# Mutating a nanobody against a yeast UBC domain protein

The target was a UBC core domain-containing protein from the Phaffomycetaceae.

Target sequence: MSIRQRILKEYRTLEYNKLPGIEVILTENLHQFYADLKITDNDLYPNTYRLKISIPEDYPFVAPVVVFVRDEDEGINEIPIHPHIYSNGHICLDLLGPGWVPVQTVSSLLLSIQSILASNDRNERPPDDERYCKGAPKNPTKTRFTYHDETV

Starting nanobody: QVQLQESGGGLVQAGGSLRLSCAASGTITSNQVMGWYRQAPGKEREFVATINTGGRTLYADSVKGRFTISRDNAKNTVYLQMNSLKPEDTAVYYCAVLDIDDLSLDDDNDYWGQGTQVTVSS

Here is the predicted structure of the unmutated complex.
């Protein structure tokens, strides 16, 4: 199966088997999706939050690039505050890096991100947020995250 | 096992219309959609339209408003009404029965027709 056929299959699945609280938004670029998340069971997250999903050419052997973004023209004004989500939208989640396995899908990844928001009770950024955001590359897969229980 | 029989292709002038038909043998389940893909020479196969057993449709942006997919569940047949045809629509059009289960990592449950040529002259 080509990368294009795989992307179209995952899009077809997302459209016909809608994930609750998640709206997928296509662009003209098949390698780039948006997903709008609504969290109904956590008062920390009352807004709609937008993910930008970029599918690399070597997917599914590497993870998609997934970041939170703002879009003020569409009323997407906030990046969710979470101990694993930086203020620039980068997500410190093992599944997006060393924990990725080829059997994972965009659907499973979106559900995981929704779950970390739904289960969170800490209204804070990662402790290194300011330092990270000043030095971070645009593409988070080029960043070595420090995964510490005490800090995150 | 599903077999697909396509018809309705041909040559048409720009601005014209064609109606493609595809009859499927065998059982089409609620975990499958029927639809149309197309492939122009030297290009990758691209999505055109799909429809599930409940009648929910999905279209590529390039064909929205011009193409209409429909199905007759009793005949296991899908139709593609193509209006306002453009030279860019010239391709081999493939009927497909495709799985929508996101746990499938292969295409063993996907079935393809032989294709029918659609040629739109300017």
């Amino acid at each position: 199966m080509s990368i294009r056929q795989r992307i179209l299959k995952e899009y077809r699945t997302l459209e016909y088997n809608k994930l609750p609280g998640i709206e997928v938004i296509l662009t003209e670029n098949l390698h780039q999706f948006y997903a709008d998340l609504k969290i109904t069971d956590n008062d920390l997250y009352p807004n709609t939050y937008r993910l930008k999903i970029s599918i690399p050419e070597d997917y599914p052997f590497v993870a998609p690039v997934v970041v939170f973004v703002r879009d003020e023209d569409e009323g997407i004004n906030e990046i969710p505050i979470h101990p694993h989500i930086y203020s620039n939208g980068h997500i410190c989640l093992d599944l997006l890096g060393p924990g990725w396995v080829p059997v994972q899908t965009v659907s499973s990844l979106l559900l995981s991100i929704q779950s970390i928001l739904a289960s969170n009770d800490r209204n804070e950024r990662p402790p290194d947020d300011e330092r990270y955001c000043k030095g971070a590359p645009k593409n988070p897969t080029k960043t070595r995250f420090t995964y510490h229980d005490e800090t995150v | 096992q599903v077999q697909l029989q396509e018809s309705g292709g041909g040559l048409v002038q720009a601005g014209g219309s064609l109606r493609l038909s595809c009859a499927a043998s065998g059982t089409i389940t609620s975990n499958q959609v029927m639809g149309w893909y197309r492939q122009a020479p030297g290009k990758e196969r691209e999505f055109v339209a799909t429809i599930n057993t409940g009648g929910r449709t999905l279209y590529a942006d390039s064909v929205k408003g011009r193409f209409t997919i429909s199905r007759d569940n009793a005949k296991n047949t899908v139709y593609l009404q193509m209006n306002s045809l453009k030279p860019e629509d010239t391709a081999v059009y493939y009927c497909a029965v495709l799985d929508i289960d996101d746990l499938s990592l292969d295409d063993d449950n996907d079935y393809w027709g032989q294709g029918t040529q659609v040629t739109v002259s300017s």

All structures and binding outcomes here were computed, and none was tested experimentally. Numbering runs sequentially along each chain, without an antibody scheme.

The nanobody sat along the target's N-terminal helix. CDR2 residues T50, N52, R56 and L58 gathered around target Y16, while framework Y37 and CDR3 L98 met target R12. Framework F47 rested against target L8, and E44 formed a salt bridge with target R4. CDR3 also reached target R6, T13 and N17. Each design mutated the parent, meaning the best nanobody up to that point.

## 1. L98E/D101H/L105D

This CDR3 combination underperformed the starting design in silico. L98 had lain against target R12, D101 had grazed target K9 and T13, and L105 had touched target R6 and V103. The variant could not be placed reliably, leaving no new contacts to interpret.

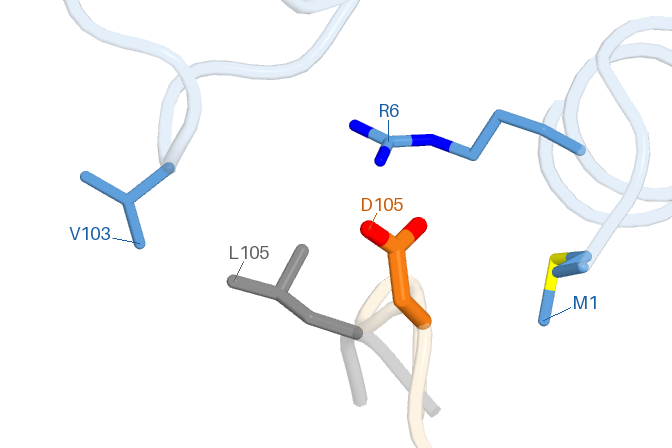
L105D overlaid on the parent's pose near target M1, R6 and V103, with the old side chain gray, the new one orange and the target blue. Dashes in these pictures mark polar contacts in a single prediction; the text follows the consensus of the predictions, so the two can differ.

## 2. D101H

Alone, D101H was predicted to bind far worse. The aspartate had only brushed target K9 and T13, and the variant had no dependable pose. Losing a negative charge near the lysine may have mattered, but such faint contacts hardly explain the drop.

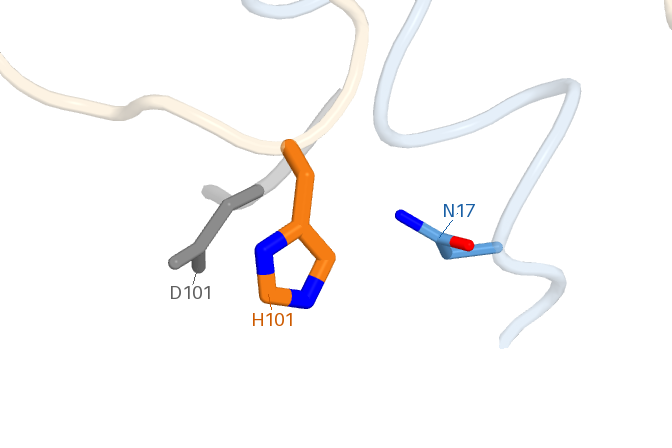
D101H, shown with target N17.

## 3. R56E

R56E in CDR2 was predicted to weaken binding greatly, and its placement was uncertain. The arginine had leaned on target Y16 and hydrogen-bonded to the backbone of target E15. Glutamate would relieve repulsion from target K18, but cannot donate a side-chain hydrogen bond and might repel target E15.

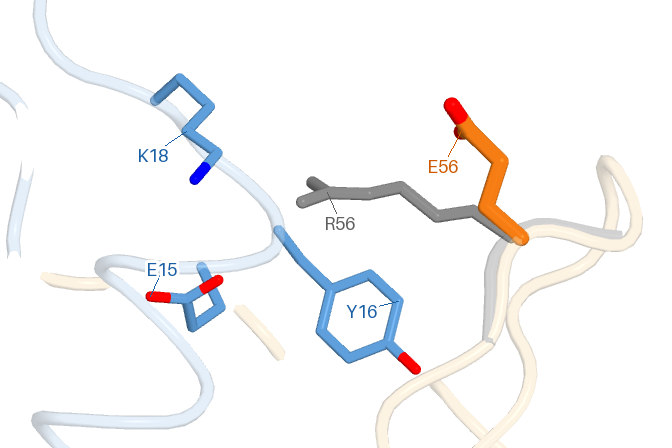
R56E overlaid on the parent's pose, with target E15, Y16 and K18.

## 4. S104P

S104P underperformed badly in silico. This CDR3 serine had scarcely met target K9, so lost side-chain contact seems an unlikely cause. Proline may have distorted the loop, though no reliable pose was available to show it.

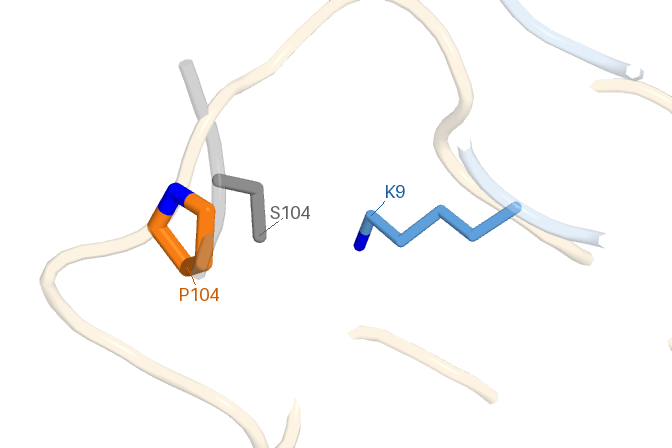
S104P overlaid on the parent's pose beside target K9.

## 5. L58F/L98E

L58F/L98E was predicted to bind better and became the parent. F58 kept the leucine's contacts with target Y11, E15 and Y16 and extended to target R12 and L26. E98 formed a salt bridge with target R12, where leucine had offered only packing. Framework F47 also gained contact with that arginine, while E44 lost target R4. Broader aromatic packing and charge pairing were both plausible gains, but neither was isolated.

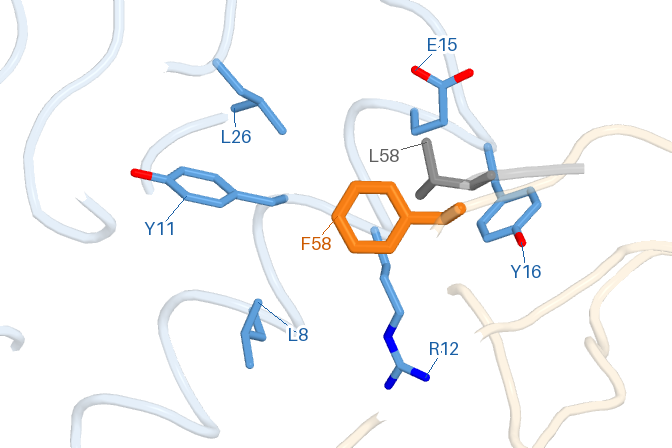
L58F among target L8, Y11, R12, E15, Y16 and L26.

## 6. T57Y/F58L/D106T

These mutations were predicted to bind much worse, and no convincing pose emerged. T57 had skimmed target E15 and Y16, and D106 had no stable partner. Removing the F58 ring was the obvious suspect, although the other mutations could have contributed.

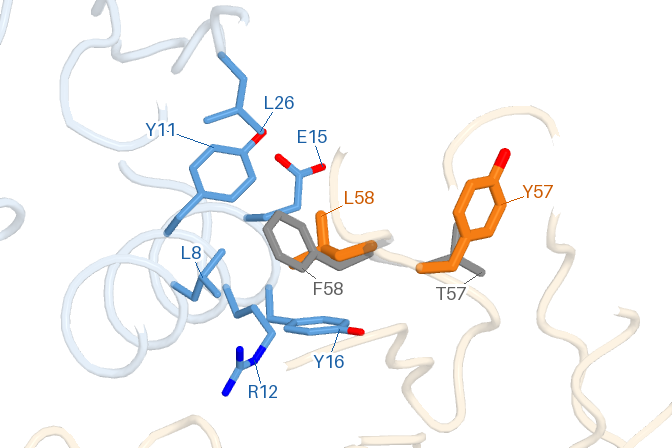
F58L and T57Y, with target Y11, R12, E15, Y16 and L26.

## 7. L105D

L105D outperformed the parent in silico and was carried forward. The CDR3 leucine had rested against target M1 and R6. Aspartate kept the M1 contact and added a hydrogen bond to its backbone. A small acid probably suited this basic end of the helix, although it formed no salt bridge.

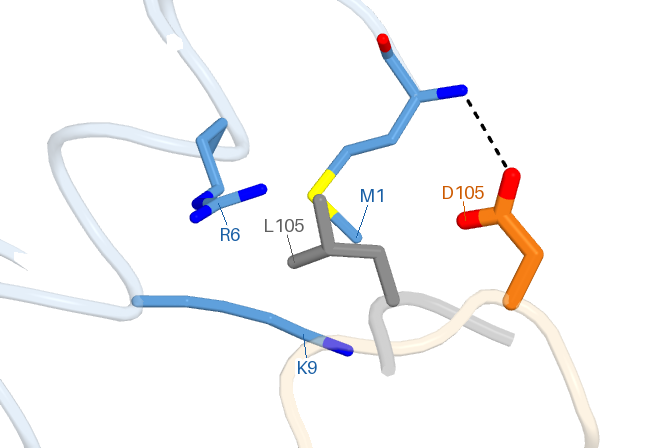
L105D near target M1, R6 and K9.

## 8. V33A/D101H/D102S

This set was predicted to strengthen binding and became the parent. In CDR1, A33 largely gave up the valine's contact with target Y16. H101 preserved the hydrogen bond that D101 now made to target N17, and S102 stayed peripheral, near target K9 and T13. Nearby, I100 traded a backbone hydrogen bond to target T13 for one to N17, and F58 lost target Y16.

These shifts did not clearly explain the gain. All three mutations from design 1 were now present, suggesting that their effects depended on the surrounding sequence.

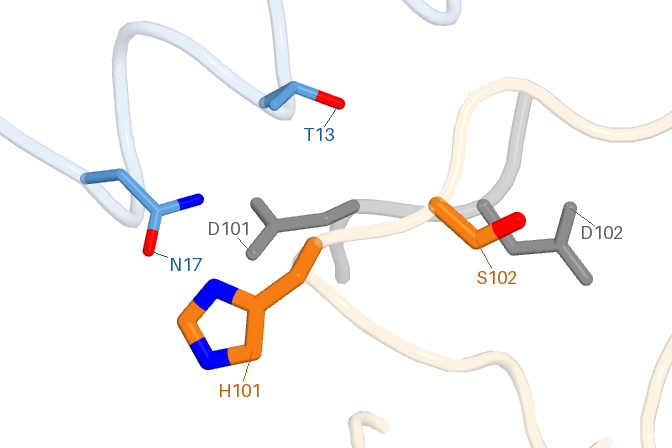
D101H and D102S, with target T13 and N17.

## 9. F58W

F58W was predicted to weaken binding sharply. Phenylalanine had fitted among target Y11, R12, E15 and L26, whereas the tryptophan variant found no trustworthy pose. The larger ring was probably too bulky for that space.

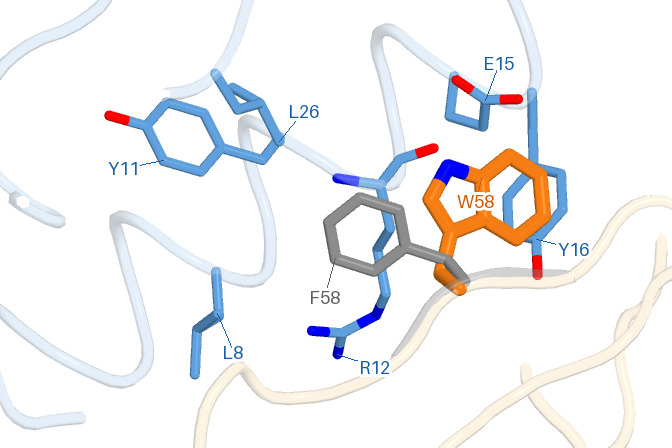
F58W overlaid on the parent's pose, with target Y11, R12, E15 and L26.

## 10. I100H

In silico, I100H underperformed by a wide margin. Histidine retained the isoleucine's contacts with target Y16 and N17, reached target K9 and R12, and hydrogen-bonded to target T13. However, the pose shifted: F47 left target L8, D61 lost its salt bridge to target R4, and E98 lost packing against target R12. The local gains apparently came at the expense of the wider interface.

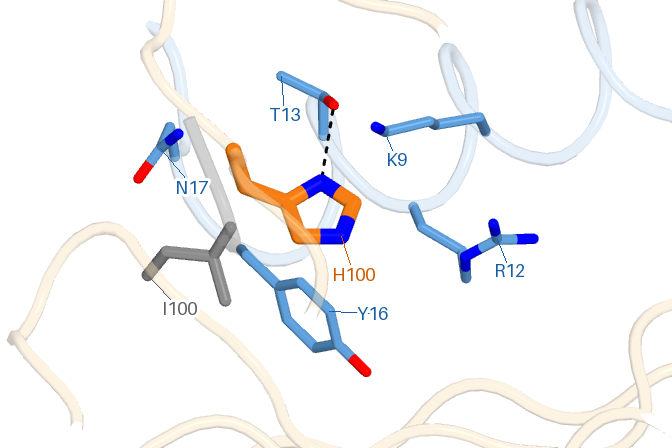
I100H with target K9, R12, T13, Y16 and N17.

## 11. F58L/E98L/D105L

Restoring these three leucines was predicted to make binding far worse, and left the placement unresolved. It removed the F58 ring, the E98 salt bridge to target R12 and the aspartate beside target M1. The result agreed with designs 5 and 7 without ranking the individual positions.

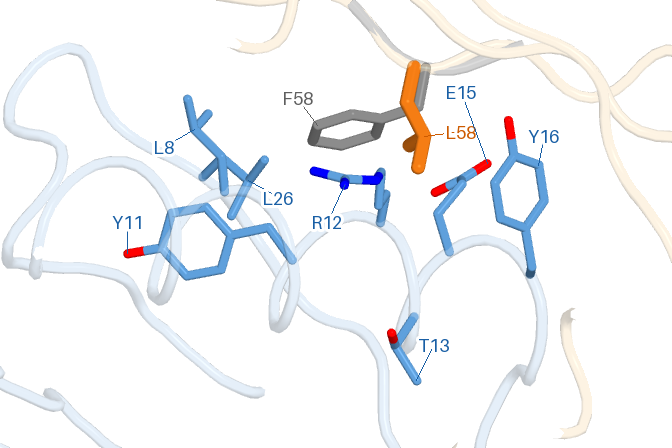
F58L overlaid on the parent's pose, with target Y11, R12, E15 and L26.

## 12. T50R/R56S/D105F

This variant underperformed heavily in silico and had no credible pose. T50 had hydrogen-bonded to target Y16, R56 had lain across target E15 and Y16, and D105 had touched target M1. Crowding at position 50 or lost reach at 56 could have disrupted the CDR2 contacts, but the causes were inseparable.

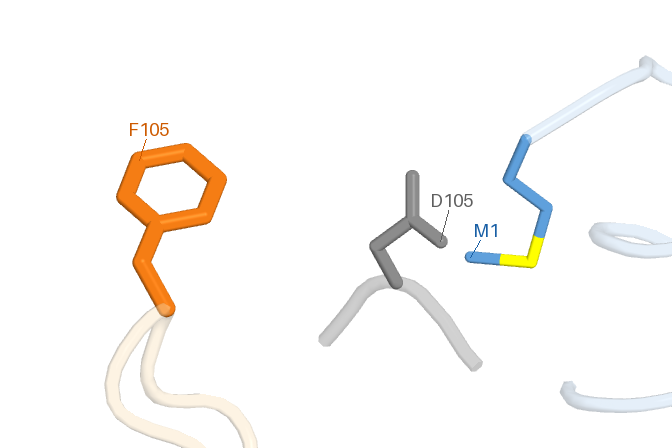
D105F overlaid on the parent's pose beside target M1.

## 13. N52R

N52R was predicted to bind far worse. Like asparagine, arginine lay against target Y16, and it added a hydrogen bond to that residue's backbone. Other contacts appeared, including a salt bridge from E46 to target R4. Yet T50 and R56 lost their backbone hydrogen bonds to target Y16, and F47 lost target L8. The long side chain seemed to unsettle CDR2's fit.

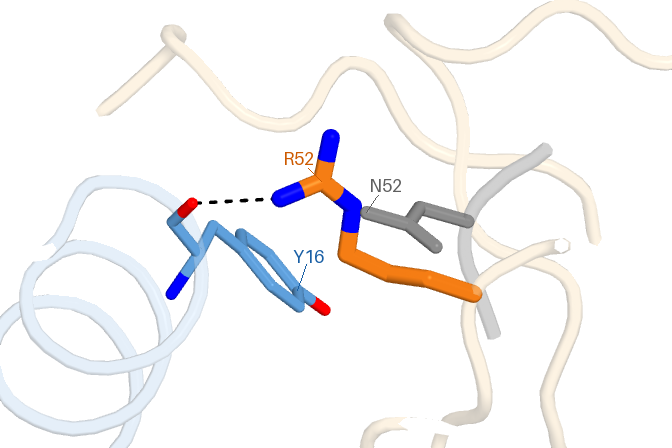
N52R beside target Y16.

## 14. R56L/F58W/S102V

A large loss of binding was predicted for this trio, which could not be positioned with confidence. Leucine removed the R56 side chain's hydrogen-bonding capacity near target E15, while S102 had been marginal. F58W had already been costly alone and may have sufficed.

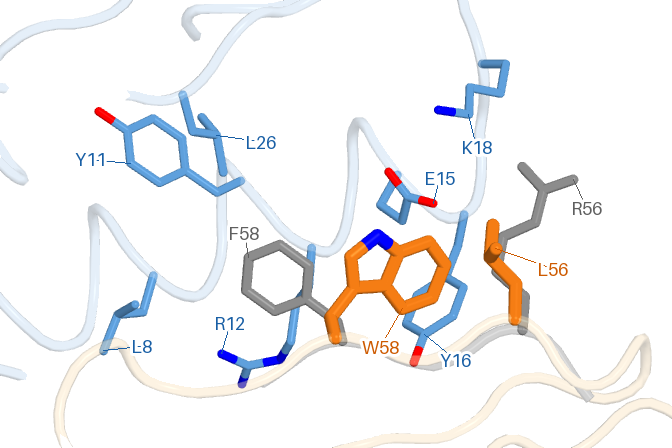
F58W and R56L overlaid on the parent's pose, with target Y11, R12, E15, Y16, K18 and L26.

## 15. I100V/H101Y/D106E

These CDR3 mutations were predicted to bind worse. V100 preserved the isoleucine's contacts with target Y16 and N17, but Y101 merely leaned against target N17, where histidine had hydrogen-bonded. E106 lacked the aspartate's faint contact with target M1, and E98 lost packing against target R12. The missing hydrogen bond was one plausible cause.

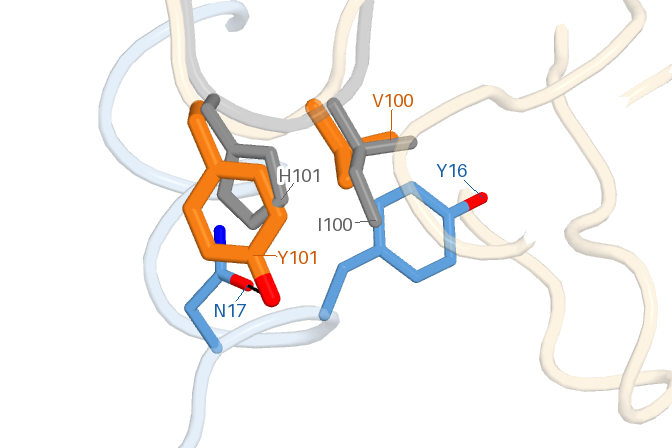
I100V and H101Y, with target Y16 and N17.

## 16. E98N/S102P/S104T

The variant strongly underperformed in silico, with no well-defined pose. Neutral asparagine could not replace the E98 salt bridge to target R12. Proline at 102 and a branched residue at 104 might also have disturbed the loop, where S104 had made a backbone hydrogen bond to target K9.

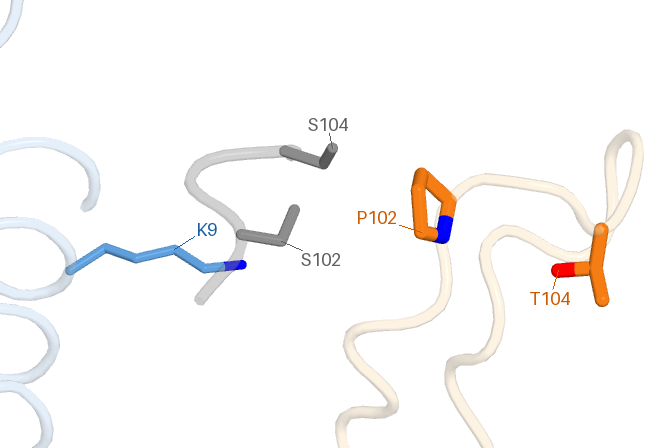
S102P and S104T overlaid on the parent's pose near target K9.

## 17. S102D/D105L

This double reversion was predicted to weaken binding. D102 lost the serine's light contact with target K9 and T13, and L105 only grazed target M1, which aspartate had rested against. That fitted design 7's preference for aspartate at 105, although position 102 may have shared the cost.

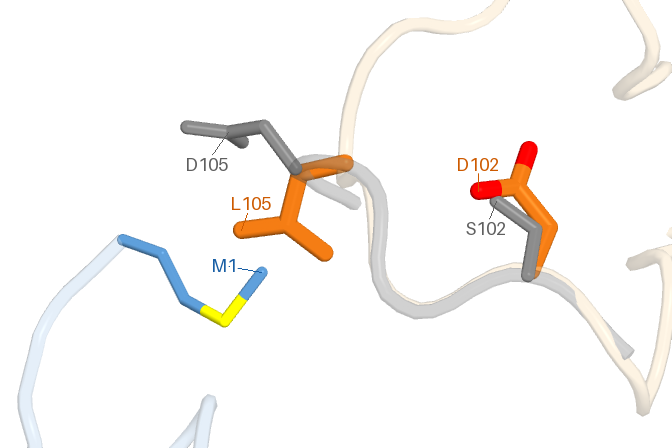
D105L and S102D, with target M1.

## 18. E98L/L103E/D105L

Binding was predicted to be much worse, and the pose was indeterminate. The mutations removed the salt bridge to target R12 and the aspartate beside target M1. They also replaced L103, which had nestled against target K9, E10 and T105, with an acid that target E10 might repel.

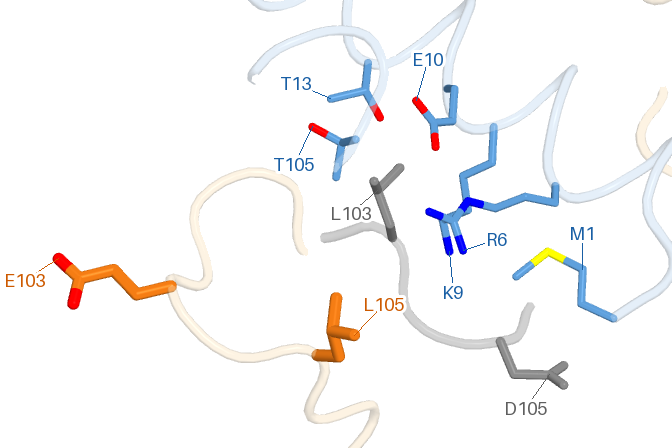
L103E and D105L overlaid on the parent's pose, with target M1, R6, K9, E10, T13 and T105.

## The resulting nanobody

Design 8 was the best overall, carrying V33A/L58F/L98E/D101H/D102S/L105D. It was predicted to bind far better than the start, with moderate confidence in its interface.

Final sequence: QVQLQESGGGLVQAGGSLRLSCAASGTITSNQAMGWYRQAPGKEREFVATINTGGRTFYADSVKGRFTISRDNAKNTVYLQMNSLKPEDTAVYYCAVEDIHSLSDDDDNDYWGQGTQVTVSS

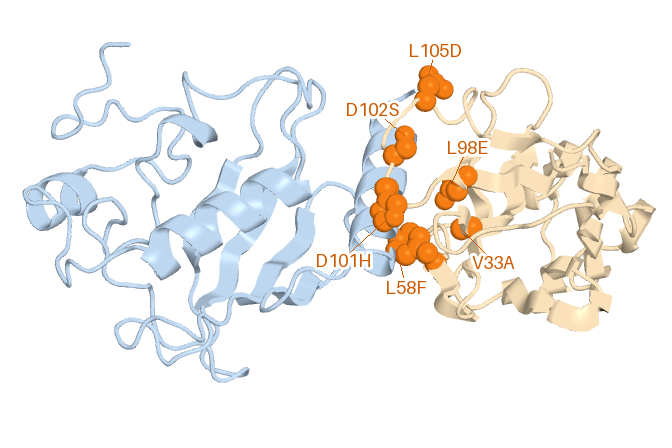
The final complex, with the target pale blue, the nanobody pale orange and side chains differing from the start as orange spheres.

## What this target wants

The predictions favored a binder anchored on target R12 and Y16. Around target R12, they favored glutamate at nanobody position 98, alongside Y37 and F47, and phenylalanine at 58, reaching toward target Y11 and L26. Those two mutations were only ever gained together. Around target Y16, they favored keeping compact, polar T50 and N52, the long donor R56, and an aliphatic residue at 100.

Along CDR3, the preferred design had a hydrogen-bonding side chain at 101 for target N17, leucine at 103 against target K9 and E10, and aspartate at 105 beside target M1. Of these, only the aspartate was shown to help on its own in silico.

The predictions argued against extra bulk at 52 or 58, charge reversal at 56, histidine at 100 and proline at 104. New local contacts did not pay when they displaced the existing ones along the helix.